Nanobody variants against a bacterial thioredoxin

The starting design was a 116-residue nanobody (VHH) modelled against a largely hydrophobic patch on a bacterial thioredoxin. All structures and outcomes described here were computed, and none was measured in an experiment. Residues are numbered sequentially along each chain, without an antibody numbering scheme.

Target sequence: MGERATLVQFSTAFCQPCRATRRILDEVAGMVAGVTHVEVDAEARLDLVRRLGVMRTPTVLVLDAAGRVTRRASGQPRKADVIAALGDAVP

Starting design: QLQLVESGGGLVQAGGSLRLSCTASGSAFDMGWFRQGPGKEREFVAVIEWFGGRTYYVDSVKGRFTISRDNAKNTLYLQMNSLKSEDTAVYYCAASKKLDGEFDYWGKGTRVTVSS

The two are predicted to dock like this:
């Protein structure tokens, strides 16, 4: 979990949009201090998938410093949208 | 990188209560308590999940121990009631900065001794 924000990505194997999302989130986390990217294998964590209402992969959650979900995107996000969502999580 | 510091251990008579605290240097996903008795392997005691705050306990402590956390203070608690001599152990705080079901960070432990 990141000190200022966390980008949580749910992925499955053989998922081209998941690979593209990983690249975007790794890049964004590298650009902003205190932001960490955490990737979750959705098939290994079906319990978490159900509780969070993750309907497809990739799904991205943006967490604030307290670990609260502030934004979510179902499907591959645009880089600009991830950056904007970080603005909401990092006051 | 994450540091965990336990406190609240001590000597207590059987039937008594203690409250353990664990202060983390930052946020974590799941957090939990483990313990190691004399000459024994470390065993799971309790966990509180990051999302929804769901808790799980080893059977031997159910109904007697309560795990809780205060995310604003990065602090984990274990309320231990109706203590038994078998609860004597070093209690360890554990935390994960990942969601893979494993604990990556551990405290040094706090000793709890339950006298009969």
């Amino acid at each position: 979990m990141g000190e200022r924000a966390t980008l949580v990505q749910f992925s499955t194997a053989f998922c081209q949009p998941c690979r593209a999302t990983r690249r975007i989130l790794d890049e964004v986390a590298g650009m902003v201090a205190g932001v960490t990217h955490v990737e979750v294998d959705a098939e290994a964590r079906l319990d978490l998938v159900r509780r969070l209402g993750v309907m497809r992969t990739p799904t991205v959650l943006v967490l604030d410093a307290a670990g609260r979900v502030t934004r979510r995107a179902s499907g591959q996000p645009r880089k600009a949208d991830v950056i904007a969502a970080l603005g909401d999580a990092v006051p | 990188q994450l540091q965990l510091v336990e406190s609240g251990g001590g000597l207590v008579q059987a039937g008594g209560s203690l409250r353990l605290s664990c202060t983390a240097s930052g946020s974590a996903f799941d957090m939990g308590w483990f313990r190691q008795g004399p000459g024994k392997e470390r065993e799971f005691v309790a966990v509180i999940e990051w999302f929804g705050g769901r808790t799980y306990y080893v059977d031997s402590v159910k109904g007697r121990f309560t795990i809780s956390r205060d995310n604003a203070k990065n602090t984990l608690y274990l309320q231990m009631n109706s203590l038994k001599s078998e609860d004597t152990a070093v209690y360890y705080c554990a935390a994960s900065k990942k969601l893979d079901g494993e604990f990556d960070y551990w405290g040094k432990g706090t000793r709890v001794t339950v006298s009969s």

The nanobody's F29 lay against the target's M1, V8, V38 and L63. Its W50 rested on target L52 and L63, its F51 on the helix residues R51 and L52, and its L99 on V40 and L48. Around these contacts, binder S27 and K97 met the target's N-terminal M1, while binder E49 formed a salt bridge with target R51. Each variant was made from, and compared with, the best design so far, called the parent.

1. D100A came out far behind the parent in the prediction. Binder D100 had only grazed target R45, and the alanine variant could not be placed reliably on the target. The acid may have offered a longer-range attraction to the arginine or helped shape its own loop, but so slight a contact did not explain so large a loss.

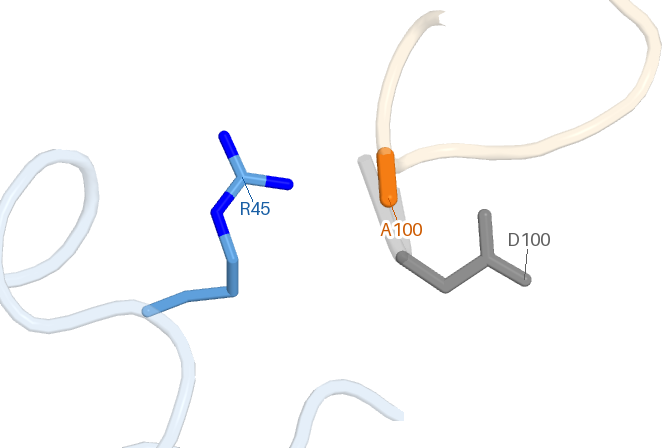
D100A beside target R45, with the old side chain in gray, the new one in orange and the target in blue. Throughout, dashed lines are the polar contacts of just the one model drawn; the description keeps to bonds found in a majority of the models.

2. A28S was predicted to weaken binding. The alanine had made only glancing contact with target M1, and the serine variant had no dependable pose. Adding a hydroxyl next to binder F29 may have disturbed the loop, although the contacts gave no clear reason.

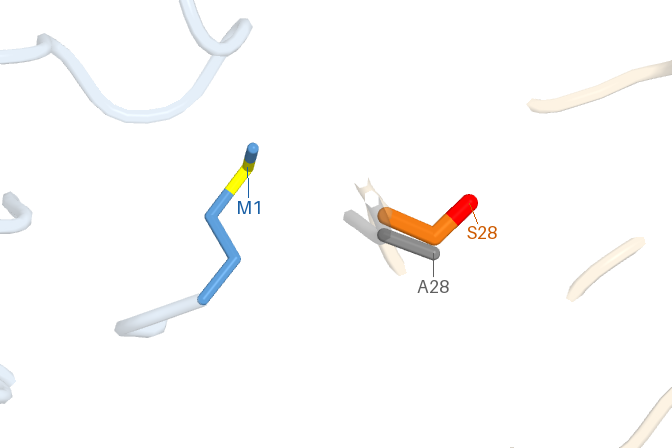
A28S next to target M1.

3. With W50P+R54W, the modelled interaction got much weaker. Binder W50 had packed against target L52 and L63 and hydrogen-bonded to the backbone of G67, while binder R54 had leaned on the like-charged target R51. The new contacts were uncertain. Proline lacks both the broad ring and the NH of tryptophan, which could have outweighed any relief of charge repulsion, but the two effects could not be separated.

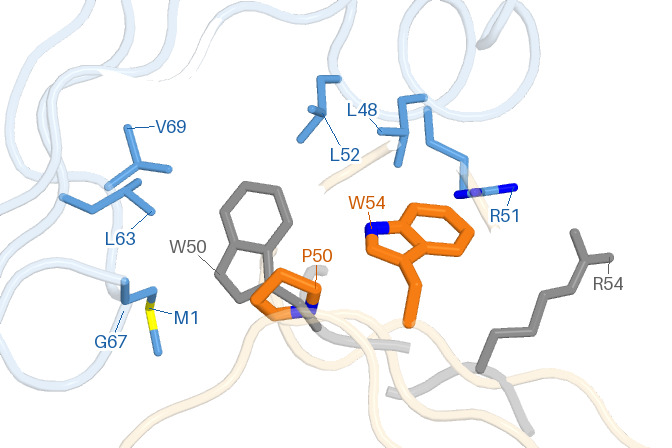
W50P+R54W with target residues including R51, L52, L63 and G67.

4. F29Y+F51W was a far poorer predicted binder. In the parent, F29 sat among the target's nonpolar M1, V8, V38 and L63, and F51 lay on target R51 and L52, its backbone hydrogen-bonded to R51. No trustworthy arrangement emerged for the variant. Burying a tyrosine hydroxyl without a partner is usually costly, though this pair alone did not show which substitution was responsible.

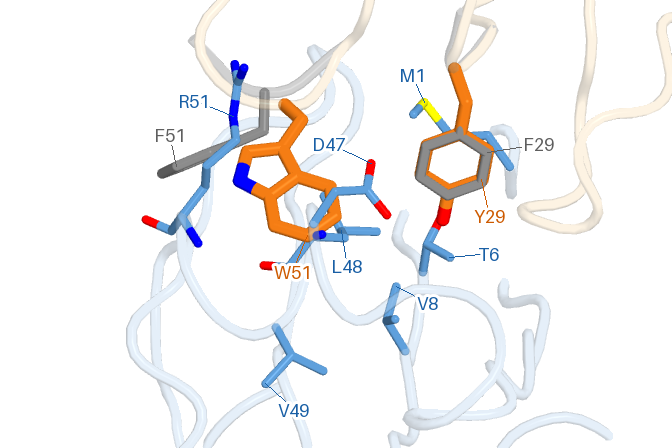
F29Y+F51W laid onto the parent's pose, with target residues including M1, V8, L48 and R51.

5. W50N was predicted to bind much more weakly. Here the tryptophan was replaced on its own, and the complex became poorly defined. Asparagine can donate a hydrogen bond, but it is small and polar, so it probably could not cover target L52 and L63 as the indole ring had.

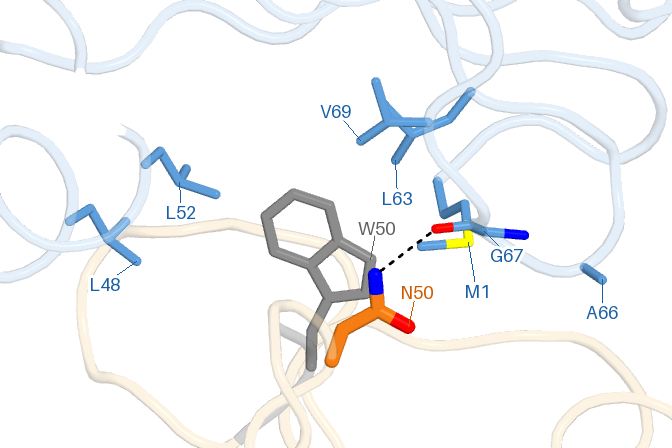
W50N among target residues including L52, L63 and G67.

6. W50L+K97T came out behind in the prediction. Besides removing the indole, it replaced binder K97, which had packed against target M1 and hydrogen-bonded to its backbone. The variant's placement was uncertain. The loss was milder than with W50N, perhaps because leucine kept some hydrophobic contact, although the threonine could also have made the difference.

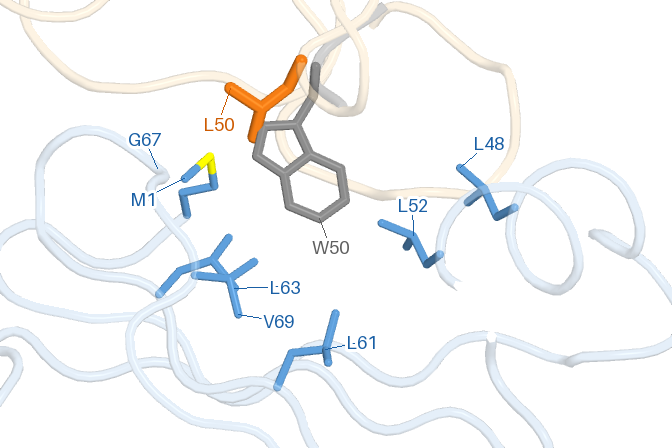
W50L with target residues including L52, L61, L63 and G67.

7. L99Y was predicted to weaken binding greatly. Binder L99 had fitted against V40 on a target strand and L48 on a helix, with its backbone hydrogen-bonded to target R45. The tyrosine variant found no convincing fit, and its longer, flat, polar-tipped side chain was probably ill suited to a spot that accommodated branched leucine.

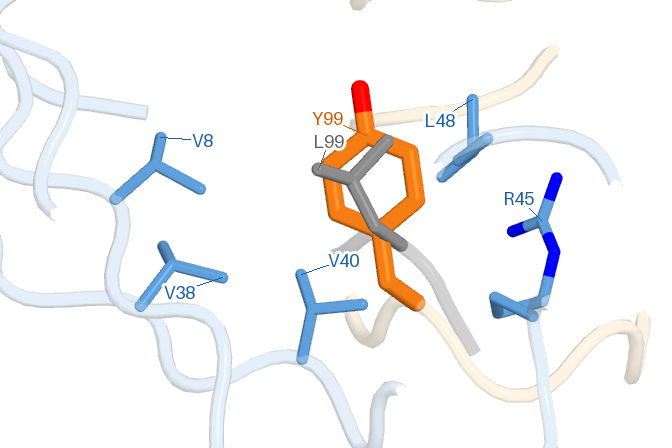
L99Y near target V8, V38, V40, R45 and L48.

8. E49D made the modelled interaction far weaker. Binder E49 had formed the salt bridge with target R51, despite lying near the acidic target D47. Aspartate keeps the charge but is one methylene shorter, so it may have failed to reach the arginine. The variant's geometry was too uncertain to confirm this.

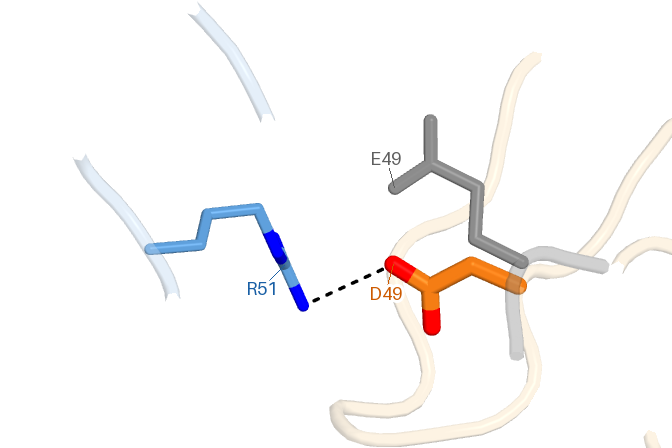
E49D beside target R51.

9. W50V+F51I fell far behind the parent in the prediction. The two aromatic rings had together covered target R51, L52 and L63, and without them no reliable complex was obtained. Valine and isoleucine are hydrophobic but smaller and branched close to the backbone, which suggested that nonpolar character alone was insufficient for this pair of positions.

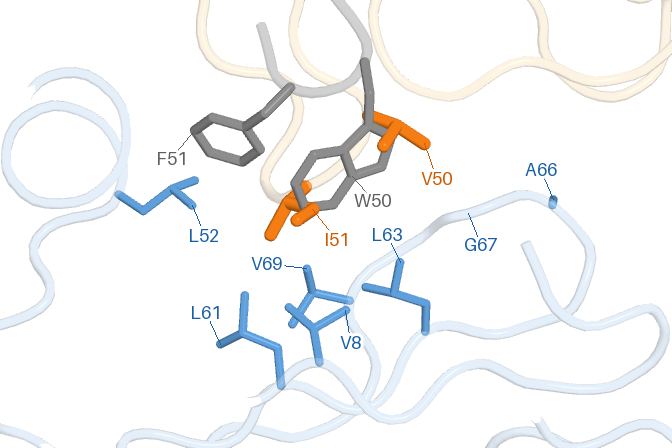
W50V+F51I with target residues including L52, L61, L63 and V69.

10. W50R+G101D gave a much poorer predicted binder. Binder W50 had rested on target leucines and G101 had only brushed target R45; where their replacements sat was unclear. A charge on the leucine surface was a plausible cost, and so was the loss of glycine's backbone freedom. Any attraction between the new aspartate and R45 evidently did not compensate.

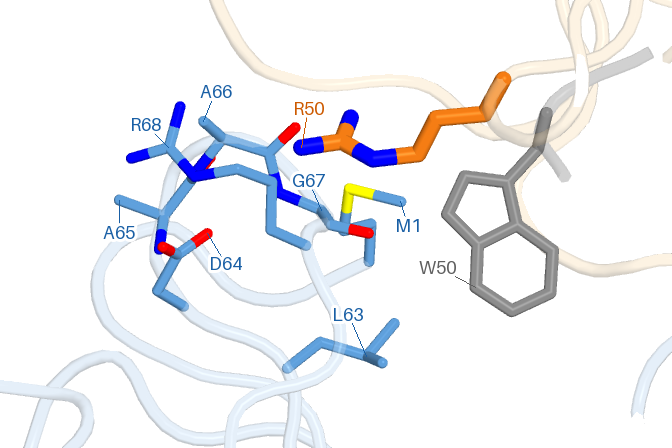
W50R laid onto the parent's pose, with target residues including M1, L63, D64 and G67.

11. G101Y was predicted to bind more weakly. The glycine had scarcely met target R45, and no new contacts could be assigned to tyrosine with confidence. With so little direct contact to lose, the cause may have been crowding or an altered shape in the loop carrying binder L99.

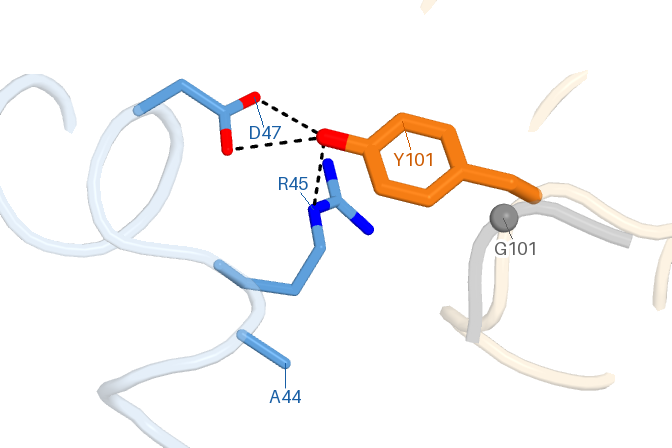
G101Y near target A44, R45 and D47.

12. For A28W+R54Q, the modelled interaction got weaker. Binder A28 had lightly touched target M1, and binder R54 had lain against target R51. Glutamine removed a pairing of like charges, but it may also have given up useful packing, or the tryptophan may have been too bulky. The pose was too doubtful to decide, and the starting design remained the parent.

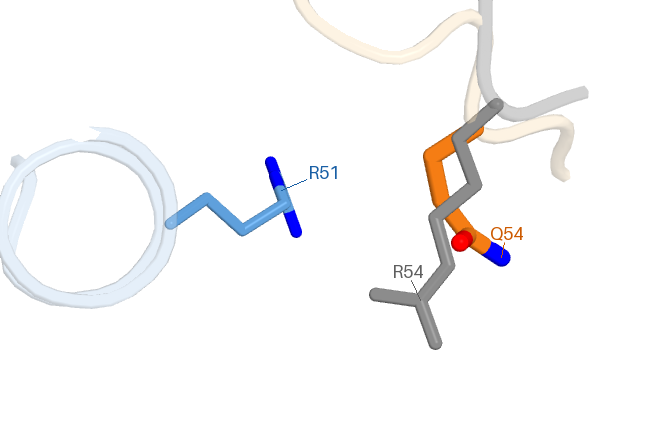
R54Q beside target R51.

13. F51W+K97S came out ahead in the prediction and became the new parent. Binder W51 kept the packing on target R51 and L52 and extended it to V69. It also hydrogen-bonded to the backbone of R51, whereas F51 had bonded to that residue through its own backbone. Binder S97 gave up lysine's hydrogen bonds and packing with target M1 and only skimmed M1 and V38. Meanwhile, binder S27 gained a backbone-to-backbone hydrogen bond with M1, and W50 gained packing against it.

The larger ring and the rearrangement around M1 could each have helped, so neither substitution earned the credit alone. Since W51 was accommodated here, the loss in variant 4 more likely came from F29Y, unless W51 depended on having serine at 97.

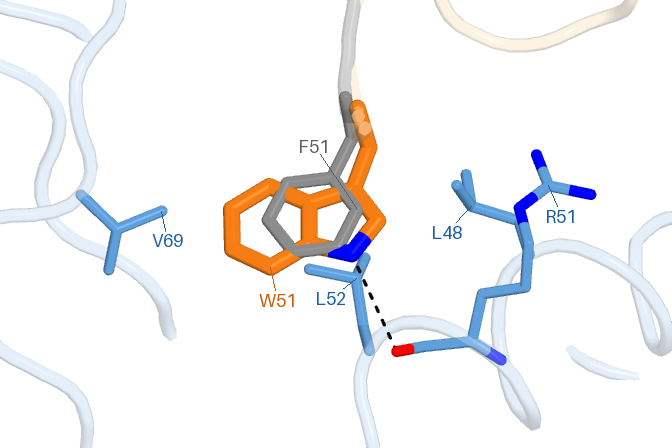
F51W with target L48, R51, L52 and V69.

14. W50A was predicted to weaken binding sharply. In the new parent, W50 touched target M1, L52, L63 and V69 and still hydrogen-bonded to the G67 backbone. A methyl group could hardly span that surface and could not make the bond, which probably explained why the variant lacked a well-defined pose.

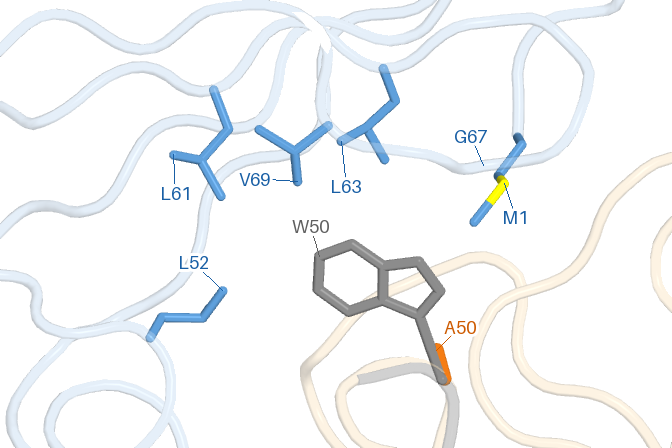
W50A laid onto the parent's pose, with target M1, L52, L61, L63, G67 and V69.

15. K98W was a far poorer predicted binder than its parent. Binder K98 had made only marginal contact with target V38, and the variant could not be positioned with confidence, so the contacts left the loss unexplained. A bulky ring might have displaced the neighbouring binder L99.

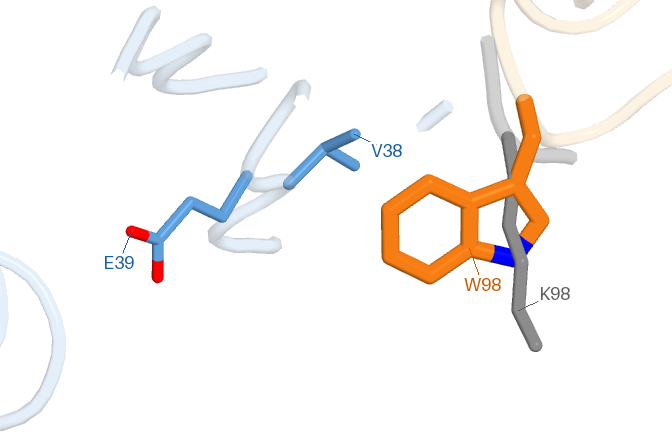
K98W near target V38 and E39.

16. S96D was predicted to strengthen binding and was carried forward with F51W+K97S. Binder S96 had made no consistent contact with the target, whereas D96 just reached target R45. Attraction between the acid and the arginine was a reasonable explanation, in keeping with the cost of removing D100 near the same residue. The contact was faint, however, and an effect on loop shape was also possible.

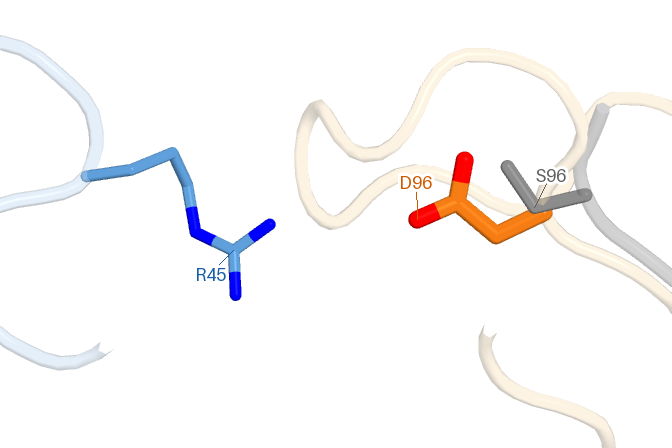
S96D beside target R45.

17. L99E came out far behind the updated parent in the prediction. The leucine had still been packed against target V40 and L48, and the glutamate variant yielded no credible pose. A carboxylate pays heavily for leaving water to lie on nonpolar side chains. Together with L99Y, this suggested a site that preferred a compact hydrophobic residue.

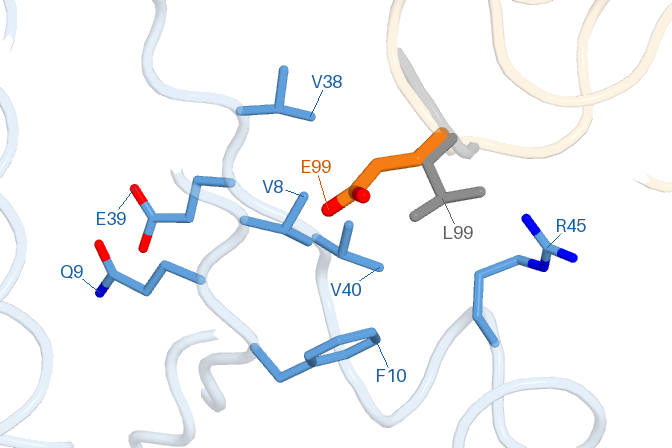
L99E laid onto the parent's pose, with target residues including F10, V38, V40 and R45.

18. W50F was predicted to bind far more weakly. Phenylalanine kept an aromatic ring, but offered less surface for target M1, L52, L63 and V69 and had no NH to donate to the G67 backbone. Its own contacts could not be established. The position appeared to need the indole's size, its hydrogen bond, or both.

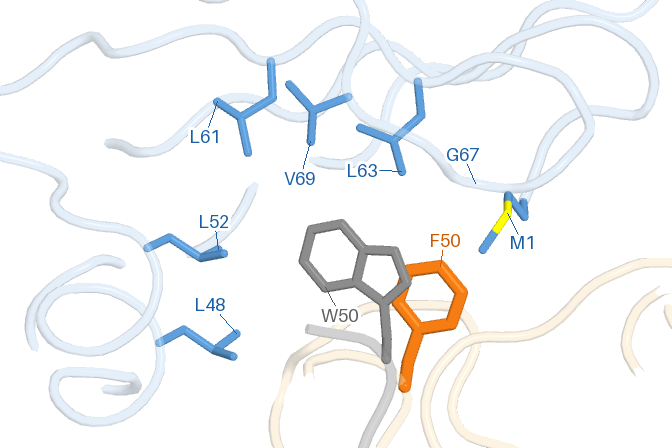
W50F among target residues including M1, L52, L63, G67 and V69.

19. With S27T+F29W, the modelled interaction became much weaker. Binder S27 had packed against target M1 and hydrogen-bonded to the backbones of M1 and A65, while F29 lay among target M1, V8, V38 and L63. Both substitutions added bulk at close contacts, so crowding was plausible, but the variant's structure was uncertain and neither was tested alone.

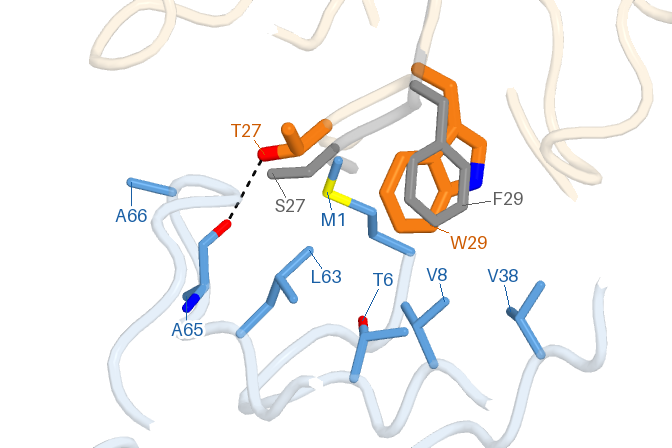
S27T+F29W with target residues including M1, V8, V38, L63 and A65.

The best design overall was variant 16, which carried F51W+K97S+S96D. It was predicted to bind far more tightly than the starting design, and its interface was modelled with confidence.

Final design: QLQLVESGGGLVQAGGSLRLSCTASGSAFDMGWFRQGPGKEREFVAVIEWWGGRTYYVDSVKGRFTISRDNAKNTLYLQMNSLKSEDTAVYYCAADSKLDGEFDYWGKGTRVTVSS

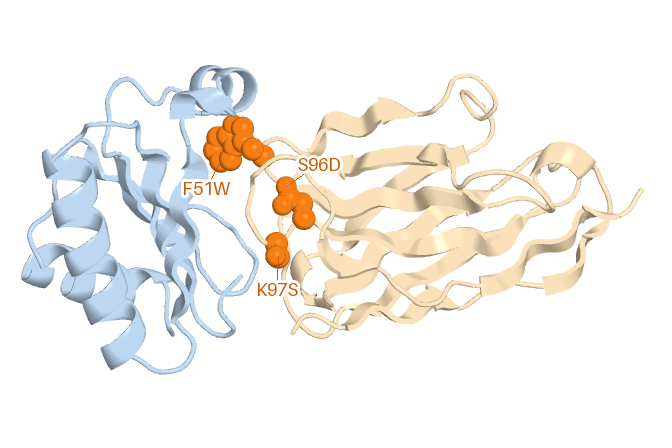
The whole final complex, with the target in pale blue, the binder in pale orange and the side chains that differ from the start as orange spheres.

Against this target, the predictions favored closely fitted hydrophobic side chains at four binder positions. These were phenylalanine at 29 against target M1, V8, V38 and L63; tryptophan at 50 across M1, L52, L63 and V69, with a hydrogen bond to the G67 backbone; a large aromatic at 51 over R51, L52 and V69; and leucine at 99 on V40 and L48. The evidence was fullest for W50, since every variant that replaced it came out behind. Tryptophan at 51 was favored in combination with a small serine at 97.

Around that core, the predictions favored a glutamate at binder position 49, long enough to pair with target R51, and aspartates at 96 and 100 near target R45. The best design also kept S27, hydrogen-bonded to the target backbone, and R54, despite its like-charged neighbour on the target. The changes to avoid, as modelled, were smaller side chains at 50, tyrosine or an acid at 99, a shorter acid at 49, and bulky rings at 98 or 101. Enlarging F29 also looked unfavorable, although it was only tried alongside other substitutions.